The target, a GDP-mannose pyrophosphatase from Gammaproteobacteria: MEIVRHPGGAGILAIDERDYVCLLRQYRYSVKDWIWEIPAGLIDRNEEPLNTAKRELREEAGLVAKEWKSLGFILPTPGFCNEKIFLYEARAIRFVGSNPEAEEQIEIHWLTLSEALDMAINNQIVDAKTIAILMRTNQVMT

The starting design, an 89-residue minibinder: DEDDFLDYSEEEKEDIGNRIAKRLGIPKKFARFYPAEKGKNVFLFQLLMKSGSILQIALKSKKPFKGDEEDIDELAKLIKEKLKKRKKR

The predicted pose of the binder on its target:
Amino acid sequence: MEIVRHPGGAGILAIDERDYVCLLRQYRYSVKDWIWEIPAGLIDRNEEPLNTAKRELREEAGLVAKEWKSLGFILPTPGFCNEKIFLYEARAIRFVGSNPEAEEQIEIHWLTLSEALDMAINNQIVDAKTIAILMRTNQVMT
Amino acid sequence: DEDDFLDYSEEEKEDIGNRIAKRLGIPKKFARFYPAEKGKNVFLFQLLMKSGSILQIALKSKKPFKGDEEDIDELAKLIKEKLKKRKKR
Repeated sequence: MEIVRHPGGAGILAIDERDYVCLLRQYRYSVKDWIWEIPAGLIDRNEEPLNTAKRELREEAGLVAKEWKSLGFILPTPGFCNEKIFLYEARAIRFVGSNPEAEEQIEIHWLTLSEALDMAINNQIVDAKTIAILMRTNQVMT
Repeated sequence: DEDDFLDYSEEEKEDIGNRIAKRLGIPKKFARFYPAEKGKNVFLFQLLMKSGSILQIALKSKKPFKGDEEDIDELAKLIKEKLKKRKKR
């Protein structure tokens, strides 16, 4: 059996003081549809996963956060790929601006955590890392 | 740092957001204005959608922002254009 090697990624659930969470609505050519996803990206060479998370949150959502908590990682496709996606909860959110040119294929939305969880339950959120982080944040909060 | 938006007080941000909301014809509490990093022409605007989600819109001004009526008209126009494109999707 052949194994695909992957540098891994980091994803972020940014939560504001009202318990609203930041989700992106992204067009994905592989599925020809708009998909709800947390901000996330690939780990650059020699980059620690937390630093990837901070960089991607700023680049994709125009946000910085002062409080970070690891929610572990997931293995999206362990049957043939060694990819790990590290998950982080981010709080104490501040807006620092983003590149408006990216908005043609990405919308930035804030939803209550309860609404996001309902969307995951009802198959409106189908992205694996996004479902996983919503579940792990909810378990910690309960 | 967390104070990168500090060119404007909370009252000024709320006032600018309310003036934009008026031009868009939406309730004042559904719009918030967030200037981007100091010295940048990029701004963030939040809009409460009918679905209940808050849409965050990034905007780029062609000229330095002074907060006068002409600037508010420009941002409102950019927001309308982005919302129109969104409906076509």

Binder strand 3 pairs with the target's backbone at I108 and W110. Binder strands 1 and 2 cover target F95, while helix 2 and the tail offer positive charges to target E103, E104 and E107. All structures and binding effects here, however believable, are computed rather than measured. Every change is to the binder, and the starting design is the first lead.

## Round 1

Is the E2L, Y34S variant worth making for tighter predicted binding? No, it is expected to bind far worse. Loop residue E2 has no steady contact, while Y34 on strand 1 rests against target F95. Serine may cover that ring poorly, but the variant has no reliable placement to confirm this.

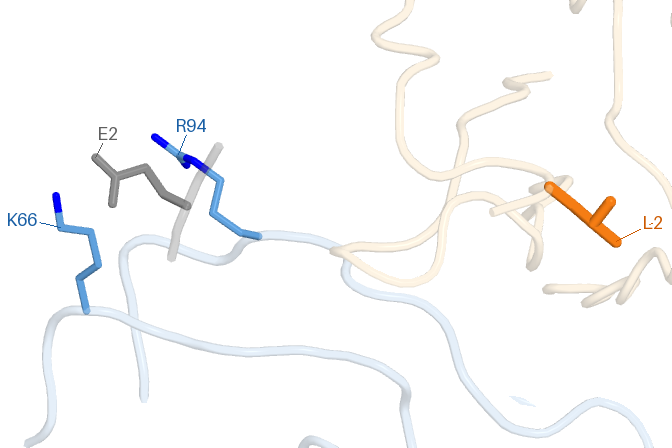
E2L near target K66 and R94, laid onto the earlier pose, with the old side chain gray, the new orange and target residues blue. Each close-up shows one of several predicted models, with close polar atoms joined by dashes; the discussion ignores those that don't recur across predictions.

## Round 2

Is the F5R, I54Y, R86F, R89Y variant modelled as a worse binder than the current lead? Yes, the prediction is worse. Position 5 stays free, and Y54 keeps isoleucine's contacts with target Y20 and W110. The likelier cost lies in replacing R86 and R89, since both salt bridges to target E107 vanish. Binder A58 also stops packing against target P100.

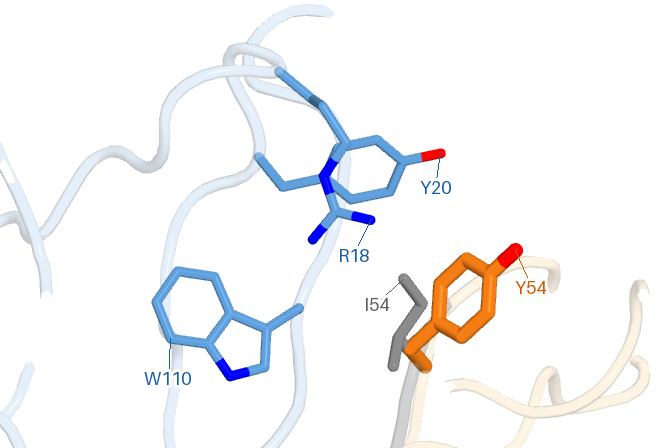
I54Y with target R18, Y20 and W110.

## Round 3

If the current lead acquires F5L and K82R, which way does predicted binding move? Probably nowhere, so the lead stays. L5 picks up a contact with target R94, and arginine on helix 2 preserves lysine's salt bridge to target E103. Either positive side chain seems to serve.

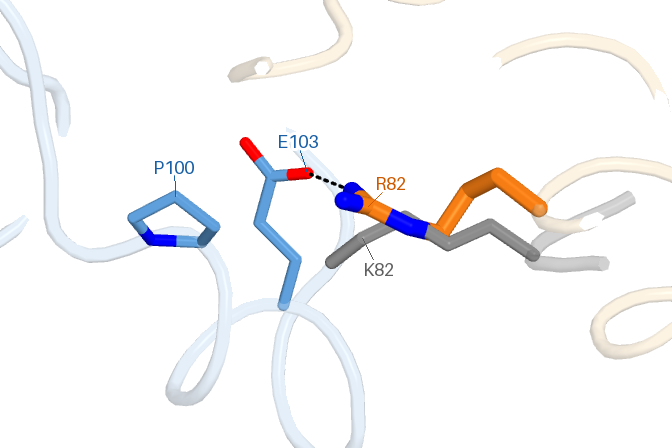
K82R with target P100 and E103.

## Round 4

Is a variant with I57M, A58F, L59M and K82A worth synthesizing? No, it is predicted to bind worse, and its position is uncertain. I57 and L59 only graze the target, but little A58 fits against target P100 and hydrogen-bonds through its backbone to E103. Phenylalanine may crowd that spot, while A82 cannot form a salt bridge.

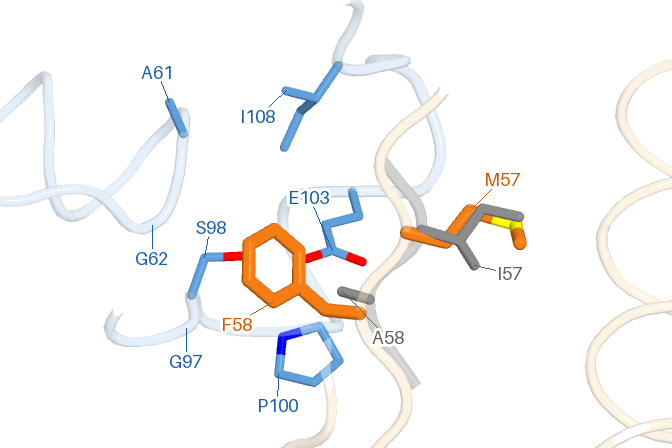
A58F and I57M near target P100, E103 and I108.

## Round 5

Do I54M and K60L leave the design worse than the current lead? Yes, predicted binding falls, with no dependable pose. On strand 3, I54 lies against target Y20 and K60 brushes target P100. Methionine may brace the strand less well than branched isoleucine, though the contacts do not single out either change.

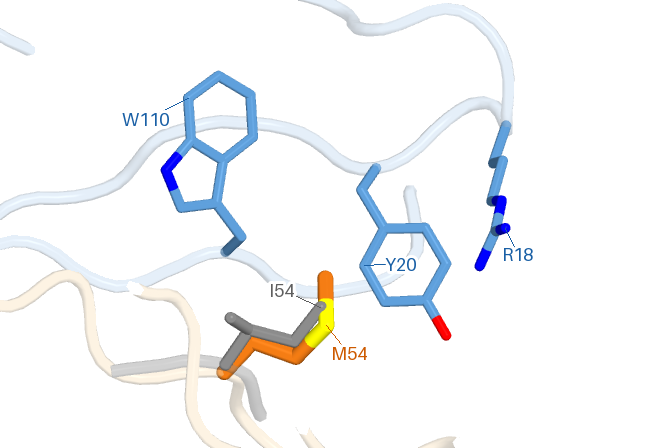
I54M with target R18, Y20 and W110.

## Round 6

Where would L55R and L59H take computed binding? Downward, most likely, and the model cannot place the variant. L59 is marginal, whereas L55 packs against target H109 from the paired strand. A long, charged arginine may suit that contact less than leucine does.

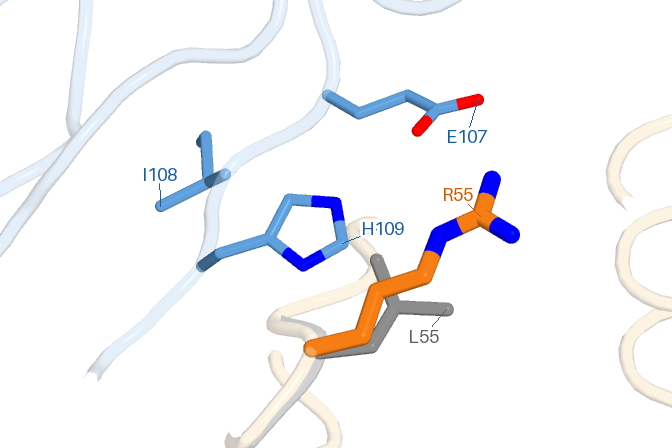
L55R with target E107, I108 and H109.

## Round 7

Are F5N, L44F, Q56H and K85H worth building together? No, expected binding is far worse, and no clear pose emerges. In the lead, F5 is free, L44 meets target F95, and K85 pairs with target E104. Q56 hydrogen-bonds to the target's A61 backbone and W110. Histidine may reproduce neither glutamine's bonds nor lysine's charge.

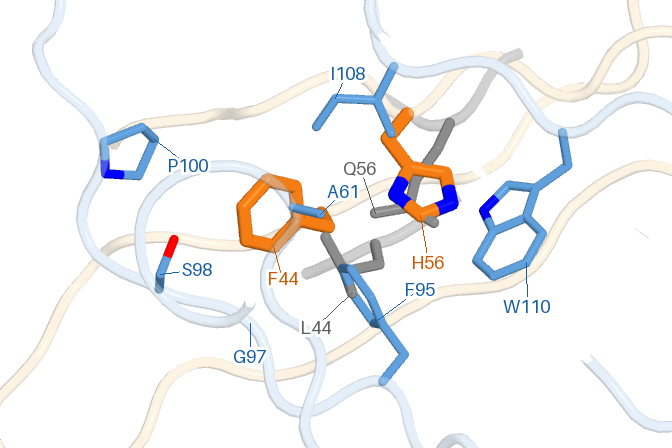
Q56H and L44F near target A61, F95, I108 and W110.

## Round 8

Is the V42L, Q46F variant expected to bind worse than the current lead? No, it is predicted to bind far better and becomes the lead. On strand 2, V42 and Q46 only skim target S98 and W110, respectively. Now L42 reaches target G97 and P100, F46 rests against F95, and binder S53 adds packing against target H109. Together, the larger nonpolar groups appear to fill unused space.

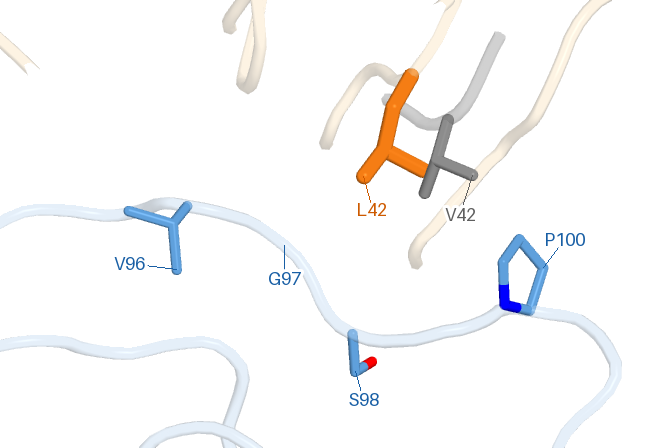
V42L with target V96, G97, S98 and P100.

## Round 9

If the current lead takes on L42F and M49R, how does modelled binding respond? It most likely drops. F42 keeps target P100 but loses G97, and the previously free position 49 now just grazes H109. Binder S53 loses its hydrogen bond and packing with target H109, which may outweigh a hydrogen bond gained from R89 to the target's E104 backbone.

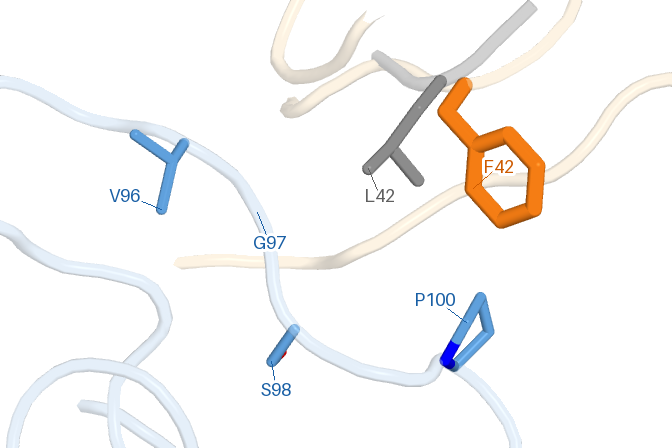
L42F with target V96, G97, S98 and P100.

## Round 10

Is the S53H, Q56W variant a good candidate for synthesis? No, it is predicted to bind far worse, without a trustworthy pose. On strand 3, S53 hydrogen-bonds to target H109, and Q56 nestles against F95 and I108. Bulky rings could disrupt both close polar fits.

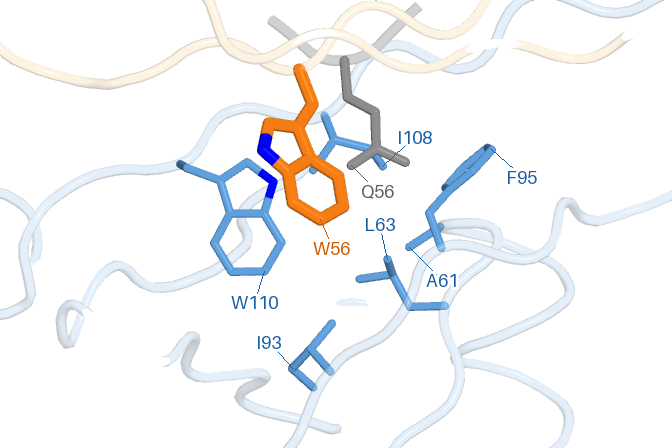
Q56W near target A61, F95, I108 and W110.

## Round 11

Are Q56Y and R86Y a step down from the current lead? Yes, a large one in the prediction, and the pose is unresolved. Tyrosines replace Q56's hydrogen-bonding amide and R86's charge beside target E107. Three different rings at 56 have now accompanied steep losses, suggesting glutamine's shape matters, though none was tried alone.

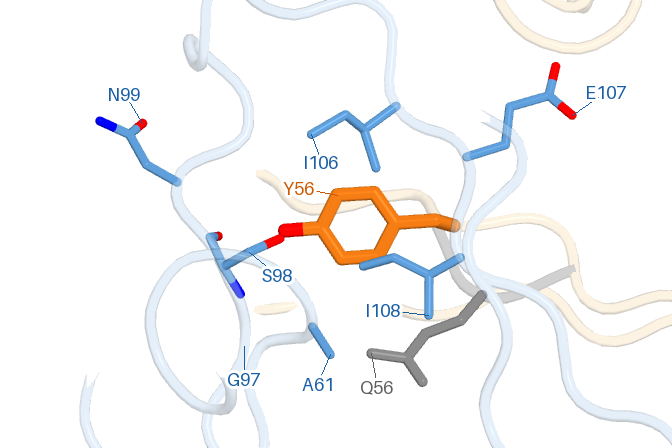
Q56Y, laid onto the earlier pose, near target A61, E107 and I108.

## Round 12

Which way do Y34T and R86V move predicted binding? Upward, most likely, and this variant becomes the lead. T34 gives up tyrosine's contact with target F95, while binder E37 gains one with target V96. V86 still packs against target E107 without the salt bridge, and removes a positive charge near target R25. Relieving that repulsion may help, but earlier aromatic replacements removed the charge too, so compact size may also matter. Evidently neither Y34's ring nor R86's salt bridge is essential.

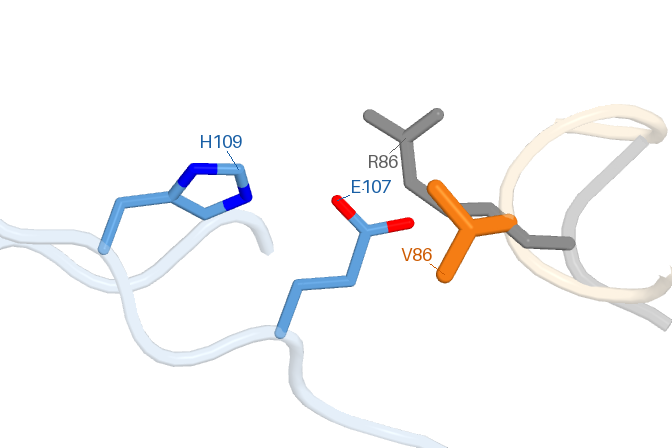
R86V with target E107 and H109.

## Round 13

Would F46I, K85Y, V86F and R89Y be worth making? No, computed binding is far worse, with no settled placement. The ring that meets target F95 is gone, as are the charges that K85 and R89 offer to target E104 and E107. Three aromatics probably complement this acidic patch poorly.

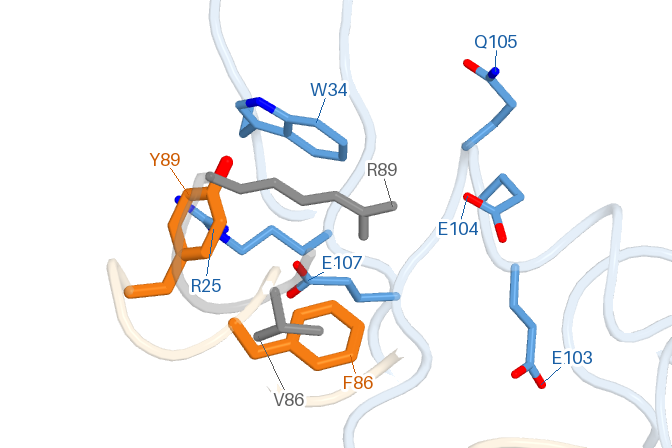
R89Y and V86F, laid onto the earlier pose, near target R25, W34, E104 and E107.

## Round 14

Does a variant with F46T, K82A, K85R and V86Y trail the current lead? Yes, by far in predicted binding, and its pose is doubtful. R85 preserves the charge facing target E104, but A82 cannot pair with E103. Position 46 again loses its ring and 86 again gains one, so several causes are plausible.

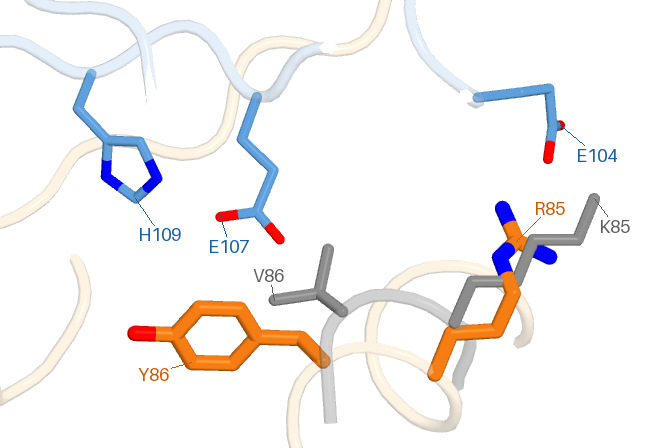
K85R and V86Y, laid onto the earlier pose, with target E104, E107 and H109.

## Round 15

If the current lead acquires A36S, K38E, L44A and L47I, where does computed binding go? Most likely up, making this the new lead. In the binder's loop, S36 keeps alanine's contact with target V96, adds a hydrogen bond to its backbone, and reaches F95. Where K38 had no steady partner, E38 pairs with target R58 and touches V96. A44 keeps target F95 but loses G97, and position 47 stays free.

The neighbours shift too: T34 meets target F95 and F46 meets W110, while E37 loses its packing against V96, and L42 against G97 and P100. The new polar bonds plausibly outweigh those losses.

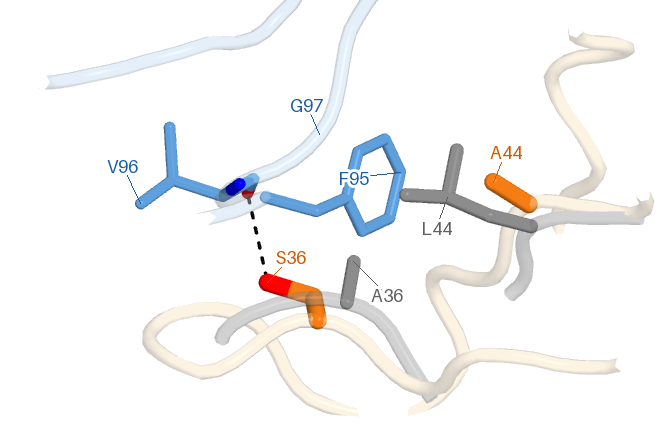
A36S and L44A with target F95, V96 and G97.

## Round 16

Is the T34S, F43Y, F46W, L55A variant worth synthesizing? No, it is expected to bind far worse. S34 barely reaches target F95, and position 43 remains marginal. W46 contacts target F95 in place of W110, against which binder I54 now packs. A55 and S53 both lose their packing against target H109. Trimming side chains at 34 and 55 may leave the interface underfilled.

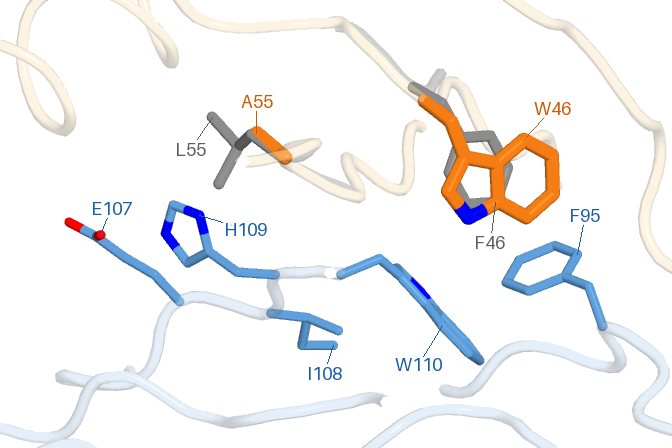
L55A and F46W near target F95, H109 and W110.

## What this target wants

The best design is the round 15 lead, predicted to bind far better than the start, with a confidently modelled interface: DEDDFLDYSEEEKEDIGNRIAKRLGIPKKFARFTPSEEGKNLFAFFILMKSGSILQIALKSKKPFKGDEEDIDELAKLIKEKLKKVKKR

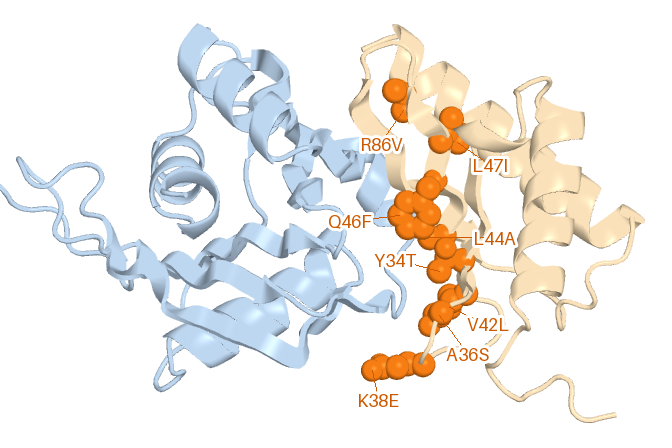
The final complex, with the target pale blue, the binder pale orange and side chains that differ from the start as orange spheres.

It carries V42L, Q46F, Y34T, R86V, A36S, K38E, L44A and L47I. Because changes came in groups, individual preferences remain inferences.

The predictions favor an intact strand 3: small, polar S53 and nonpolar L55 against target H109, I54 against Y20, Q56 bonding to A61 and W110, and small A58 beside P100. Around target F95 and W110, they favor T34, A44 and F46, with leucine over phenylalanine at nearby 42. In the loop, S36 supplies a hydrogen bond to the target's V96 backbone, while acidic E37 and E38 pair with target R94 and R58.

Facing target E103, E104 and E107, the predictions favor positive side chains at 82, 85 and 89, and compact valine at 86. They argue against rings at 56, 86 and 89, serine at 34, and replacing F46 or L55.